Designing an antibody Fv against a Paenibacillus transcriptional repressor

The site on this Paenibacillus transcriptional repressor mixes greasy leucines and prolines with charged glutamates and arginines, spread across helices and loops. A binder has to cover the nonpolar surfaces while giving nearby charges and backbone groups either a partner or access to water.

The target, possibly one domain of the protein: MAQSDLNQALQHIRSKNIPLTPQRYALLEYLYTRDSYTTVKDICDALNERYPHINATSVYSSLHVFKQLGLVRELAVNDTFLRYEAAICS

The starting Fv: VH: QVQLVQSGAEVKKPGSSVKVSCKASGGNFDISEISWVRQAPGQGLEWMGRINTKRDKANYAQKFQGRVTITADKSTSTAYMELSSLRSEDTAVYYCARDNVETDSSGNEVFELVWGQGTAVTVSS VL: DIQMTQSPSSLSASVGDRVTITCRASQSIRHSLSWYQQKPGKAPKLLIYAASFLASGVPSRFSGSGSGTDFTLTITSLQPEDFATYYCQQTGLILDTFGQGTKVEIK

Every structure and outcome here was computed, and none was measured. Binder residues are marked HC (heavy chain) or LC (light chain) and numbered sequentially along each chain; unmarked residues belong to the target. Each step was compared with the baseline, the best design up to that point.

Step 1 was LC Arg30Tyr. The arginine lay against Gln3 and Thr33 and formed a salt bridge with Glu29. The variant ranked better and became the baseline. Tyrosine gave up the charge pair but kept those neighbours and reached Leu6, while LC Ser32 gained a hydrogen bond to Glu29. Extra nonpolar contact, with the glutamate still partnered, may explain the gain.

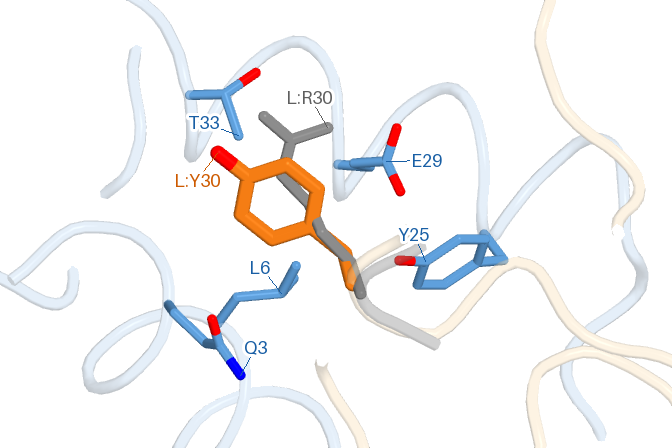
LC Arg30Tyr near Gln3, Leu6, Glu29 and Thr33, with the old side chain gray, the new one orange and target residues blue. In every panel, a dashed line is a polar contact in that particular model; some don't hold up in repeat predictions, and the text doesn't count them.

Step 2 tried HC Ser32Met + LC Phe53Trp. The serine only grazed Pro52, whereas the phenylalanine nestled among Leu10, Ile13, Arg14 and Leu20. Predicted affinity fell sharply, and the pair was dropped. The complex could not be modelled reliably. Tryptophan may have been too large for that patch, although the methionine could also have been responsible.

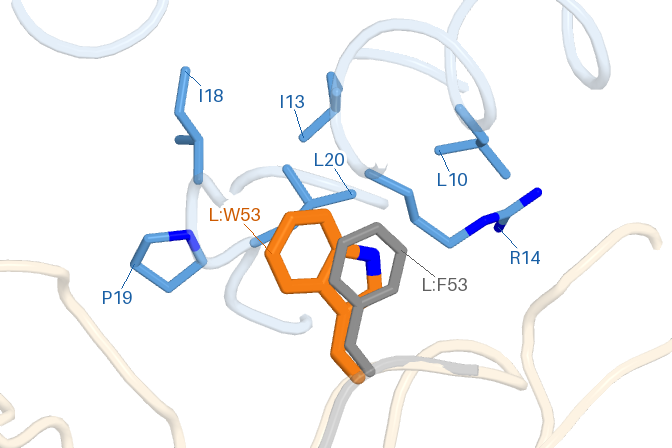
LC Phe53Trp overlaid on the baseline pose, near Leu10, Ile13, Arg14 and Leu20.

Step 3, HC Ser32His + LC Tyr30Gly, changed the same serine and the tyrosine covering Gln3, Leu6, Glu29 and Thr33. It ranked worse and was set aside. Histidine reached Pro52 and His53, but glycine hardly met the target, and the bond from LC Ser32 to Glu29 disappeared. Losing the ring probably cost more than the histidine supplied.

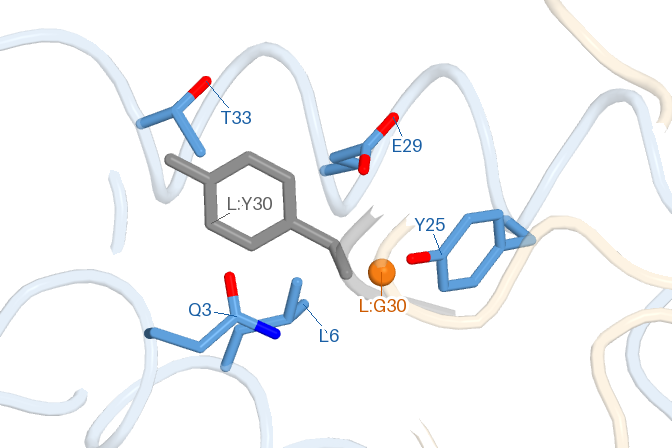
LC Tyr30Gly beside Gln3, Leu6, Glu29 and Thr33.

Step 4 was HC Arg55Leu + LC Ser52Ala. The arginine touched Asn48, paired with Glu49 and bonded to the Asp45 backbone; the serine hydrogen-bonded to Arg14. Predicted affinity rose, and both mutations were kept. Leucine rested on Glu49, alanine rested on Arg14, and HC Lys54 gained a hydrogen bond to Asn48. Polar contacts compete with water, so those given up may have been worth little.

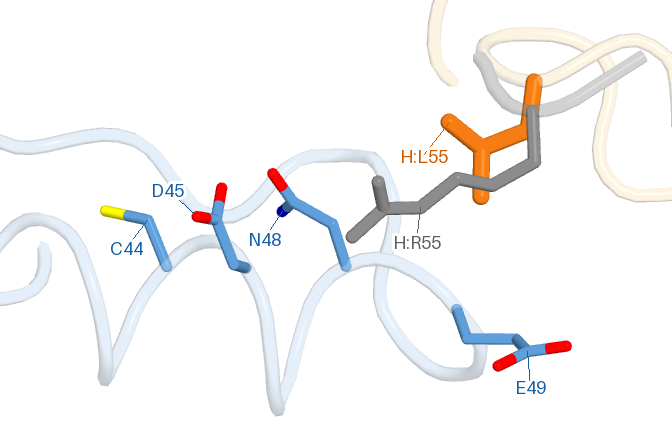
HC Arg55Leu with Asp45, Asn48 and Glu49.

Step 5 combined HC Glu33Ala + LC Tyr30Arg + LC His31Ser + LC Tyr49Trp. The glutamate touched Pro52, and LC Tyr30 retained its helical neighbours. The histidine contacted Leu6, Asn7, Leu10 and Tyr25, while LC Tyr49 lay along Leu20, Thr21 and Pro22. The set ranked better and became the baseline.

Alanine still touched Pro52, arginine restored the Glu29 salt bridge, and serine preserved the hydrogen bond from its backbone to Tyr25. Tryptophan, like tyrosine, bonded to the Leu20 backbone. Removing an acid that no longer had a salt bridge may have helped, but no single mutation could be credited.

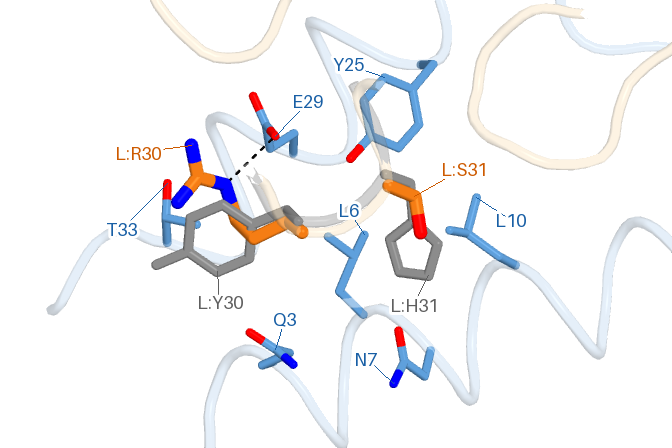
LC Tyr30Arg + LC His31Ser near Leu6, Asn7, Tyr25 and Glu29.

Step 6 introduced HC Ser32Arg + HC Asp99Gly + LC Ser32Arg + LC Ile94Leu. In that order, the old residues brushed Pro52, paired with target Arg50, bonded to Glu29, and leaned on Glu49 and Arg50. The combination was predicted to be harmful and was discarded. LC Arg32 formed a salt bridge with Glu29, but glycine and leucine both lost contact with target Arg50, which plausibly outweighed it.

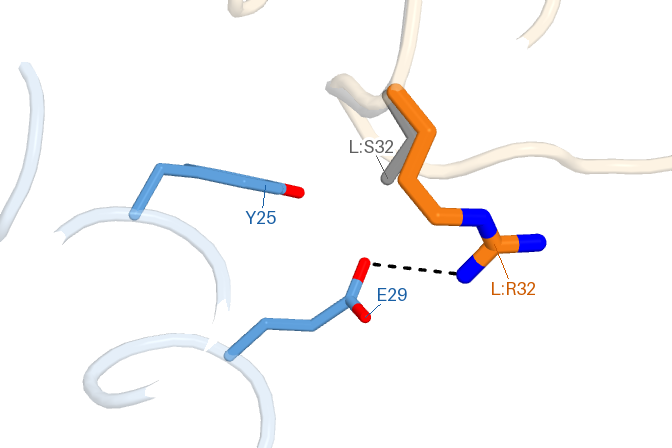
LC Ser32Arg beside Tyr25 and Glu29.

Step 7 tested HC Leu55Ser + HC Asp99Ser + HC Phe111His + LC Ser28Thr. The aspartate paired with target Arg50 and the phenylalanine covered Pro22; the leucine skimmed Asn48 and Glu49, and the serine skimmed Gln3. Predicted affinity fell, so the baseline stood. Histidine contacted Thr21 and Pro22, threonine remained peripheral, and neither new serine held a contact. The missing salt bridge was again a likely cost.

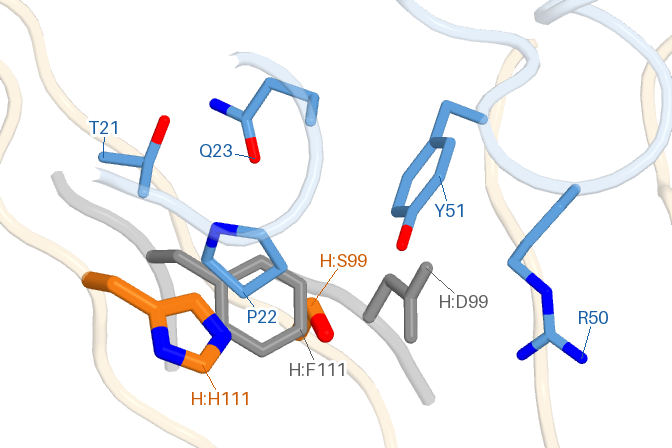
HC Phe111His + HC Asp99Ser with target Thr21, Pro22 and Arg50.

Step 8 was HC Arg50Tyr + HC Asn59Asp. The binder's arginine sat against target Arg50, like charge beside like charge, and the asparagine grazed Glu49. This pair ranked worse and was not kept. Tyrosine bonded to the Glu49 backbone, aspartate made no lasting contact, and LC Ile94 lost its hold on Glu49 and Arg50. Any relief from repulsion may have been offset by lost packing or by placing an acid near Glu49.

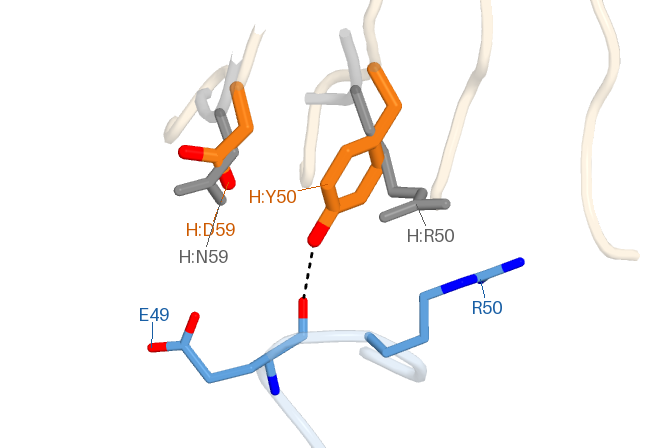
HC Arg50Tyr + HC Asn59Asp near target Glu49 and Arg50.

Step 9 brought HC Ile31Arg + HC Asp99Glu + LC Ile29Thr + LC Ile94Val. HC Ile31 touched His53, the aspartate paired with target Arg50, LC Ile29 brushed Tyr25 and Glu29, and LC Ile94 met Glu49 and Arg50. The variant ranked far worse and was dropped. Glutamate kept the salt bridge and arginine bonded to the backbone from Pro52 to Ile54. However, threonine and valine made little contact, and LC Ser31 lost its bond to Tyr25. Looser light-chain packing may have outweighed the new bonds.

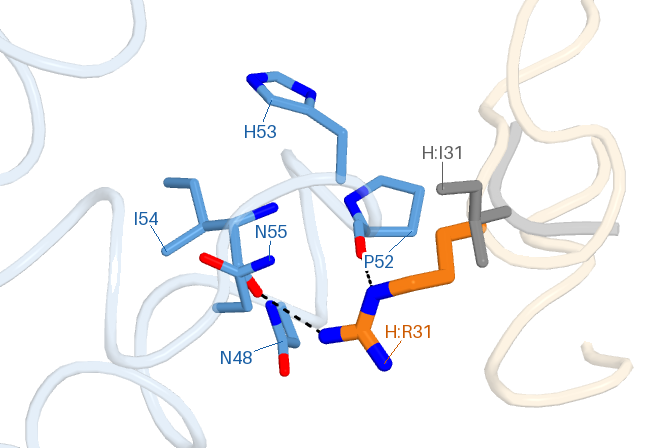
HC Ile31Arg alongside Pro52, His53 and Ile54.

Step 10, LC Ser32Phe, replaced the serine that hydrogen-bonded to Glu29. Predicted affinity fell, and serine stayed. The ring lay against Tyr25 and Glu29, but the bond from LC Ser31 to Tyr25 and the salt bridge from HC Asp99 to target Arg50 both vanished. Bulk here seemed to disturb the wider fit, besides removing a polar partner for Glu29.

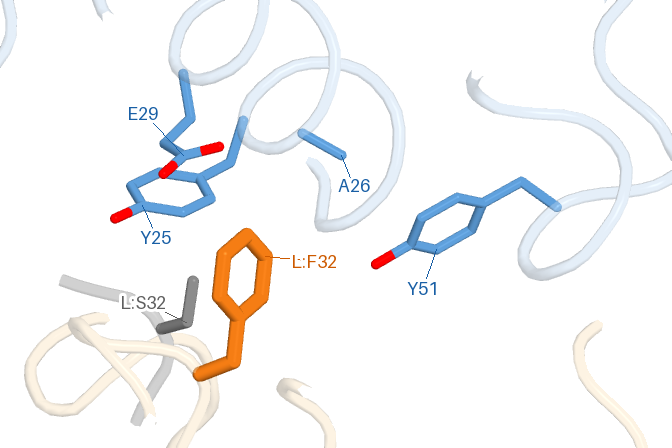
LC Ser32Phe among Tyr25, Ala26, Glu29 and Tyr51.

Step 11 paired HC Leu55Phe + HC Phe111Arg, changing a slight contact with Asn48 and Glu49 and a firmer one with Pro22. It was predicted to be harmful and was left behind. The new phenylalanine met Asn48 and the arginine still reached Pro22, but HC Asp99 lost its salt bridge. An added positive charge in that loop may have unsettled the pairing.

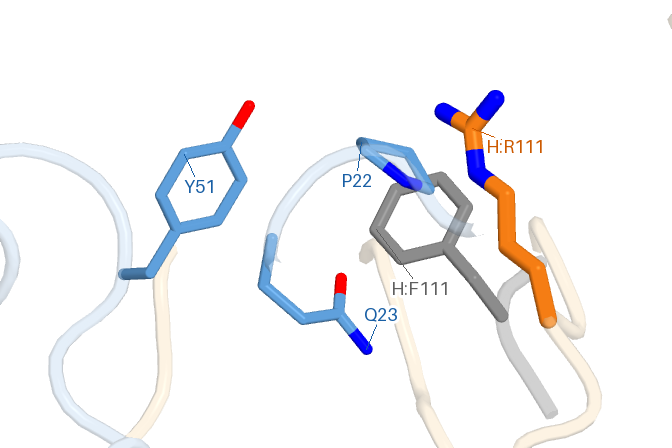
HC Phe111Arg near Pro22, Gln23 and Tyr51.

Step 12, HC Leu55Ile, changed only the leucine at the edge of Asn48 and Glu49. Predicted affinity was essentially unchanged, and leucine was retained. Isoleucine held no contact; HC Lys54 lost its bond to Asn48 while HC Asn59 gained one to Glu49. The shape of this peripheral aliphatic side chain apparently mattered little.

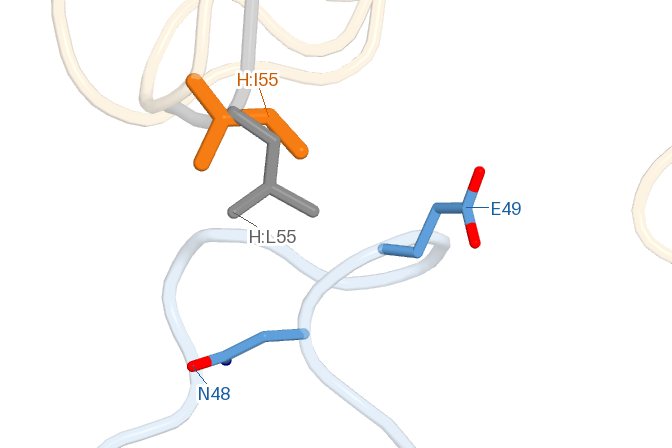
HC Leu55Ile beside Asn48 and Glu49.

Step 13 tried HC Arg50Tyr + HC Phe111Ile + LC Arg30Phe + LC Trp49Leu. The old residues contacted, respectively, target Arg50, Pro22, Leu6 and Glu29, and the stretch from Leu20 to Pro22. Predicted affinity fell steeply, leaving the baseline in place. No dependable binding arrangement emerged, so the loss could not be traced to particular contacts.

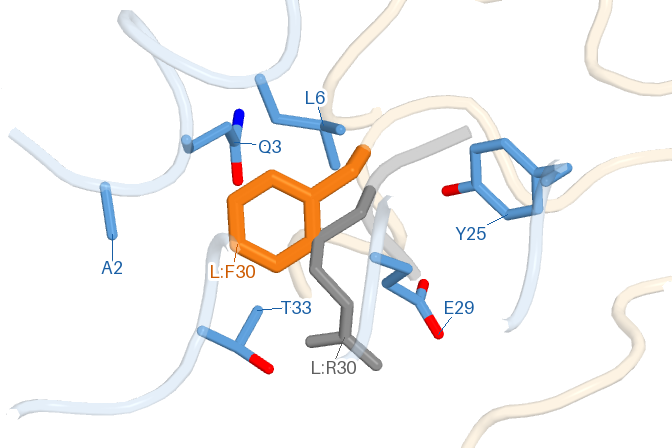
LC Arg30Phe overlaid on the baseline pose, near Gln3, Leu6, Glu29 and Thr33.

Step 14, HC Ala33Met + HC Phe111Ile, altered the residues resting on Pro52 and Pro22. It ranked far worse and was discarded. Methionine reached target Arg50 as well as Pro52, while isoleucine shifted to Gln23, Tyr51 and His53. HC Arg50 and LC Ile94 both lost their packing against target Arg50. Crowding by methionine, the departure from Pro22, or both could account for the drop.

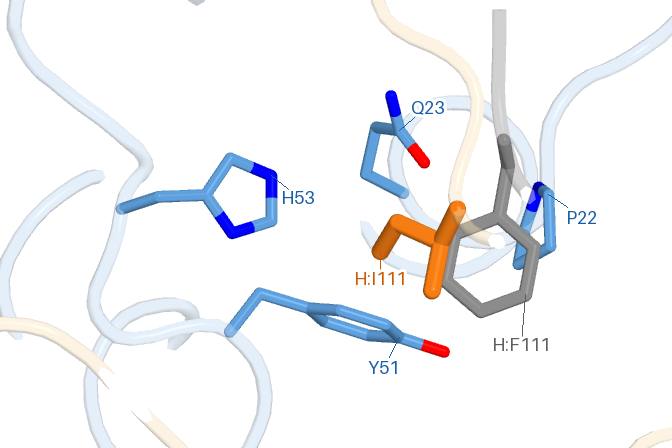
HC Phe111Ile with Pro22, Gln23, Tyr51 and His53.

Step 15 was LC Ile94Phe, at a residue touching target Glu49 and Arg50. It was predicted to be harmless but offered no advantage, so isoleucine remained. The ring kept only Glu49, while HC Leu55 and HC Lys57 gained packing on that glutamate. These changes may have balanced out.

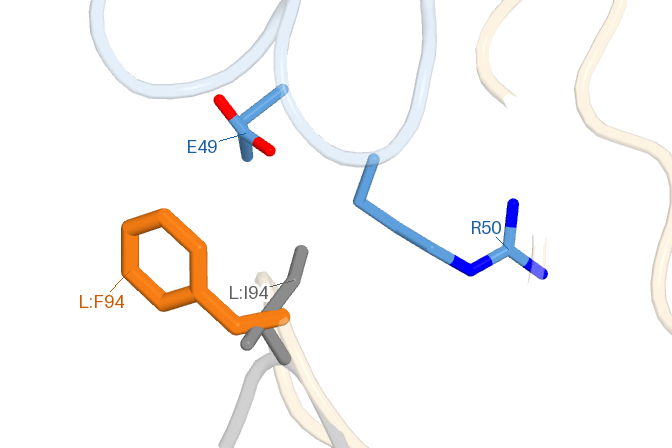
LC Ile94Phe next to target Glu49 and Arg50.

Step 16 combined HC Asn52Gly + HC Lys57His + HC Phe111Gln + LC Phe53Asp. The asparagine bonded to the Asn48 and Glu49 backbones, the lysine paired with Glu49, HC Phe111 covered Pro22, and LC Phe53 occupied the patch around Leu10. The set ranked far worse and was rejected. Its placement on the target was uncertain, though putting a carboxylate on a largely hydrophobic patch was one plausible cause.

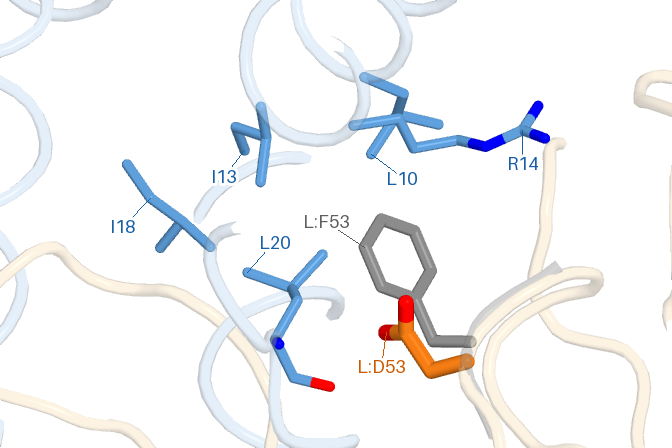
LC Phe53Asp overlaid on the baseline pose, near Leu10, Ile13, Arg14 and Leu20.

The best design came from step 5 and ranked far better than the start. It carried HC Glu33Ala + HC Arg55Leu + LC His31Ser + LC Tyr49Trp + LC Ser52Ala, and its interface was modelled with confidence.

Its sequence: VH: QVQLVQSGAEVKKPGSSVKVSCKASGGNFDISAISWVRQAPGQGLEWMGRINTKLDKANYAQKFQGRVTITADKSTSTAYMELSSLRSEDTAVYYCARDNVETDSSGNEVFELVWGQGTAVTVSS VL: DIQMTQSPSSLSASVGDRVTITCRASQSIRSSLSWYQQKPGKAPKLLIWAAAFLASGVPSRFSGSGSGTDFTLTITSLQPEDFATYYCQQTGLILDTFGQGTKVEIK

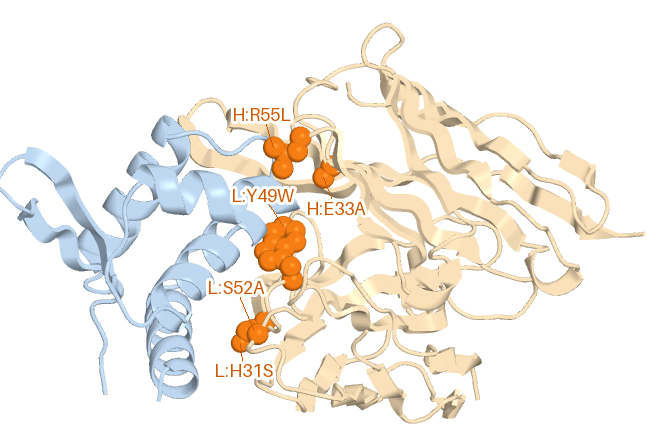
The whole final complex, with the target pale blue, the binder pale orange and side chains that differ from the start as orange spheres.

On the light chain, the predictions favored aromatic cover: LC Phe53 on Leu10, Ile13, Arg14 and Leu20, and LC Trp49 along Leu20 to Pro22. Near Tyr25 and Glu29 they favored the small, polar LC Ser31 and LC Ser32. LC position 30 suited a long side chain reaching Leu6; the best design had arginine, although tyrosine ranked better in the only isolated comparison. LC position 94 accepted isoleucine or phenylalanine against Glu49.

On the heavy chain, they favored HC Asp99 paired with target Arg50, HC Phe111 on Pro22 and a small HC Ala33 by Pro52, with HC Asn52 and HC Lys57 as polar partners for Asn48 and Glu49. HC position 55 took leucine or isoleucine. The clearest thing to avoid was bulk at LC position 32. Every variant replacing LC Phe53, HC Arg50, HC Asp99 or HC Phe111 also lowered predicted affinity, though always alongside other mutations, so their individual importance remained an inference.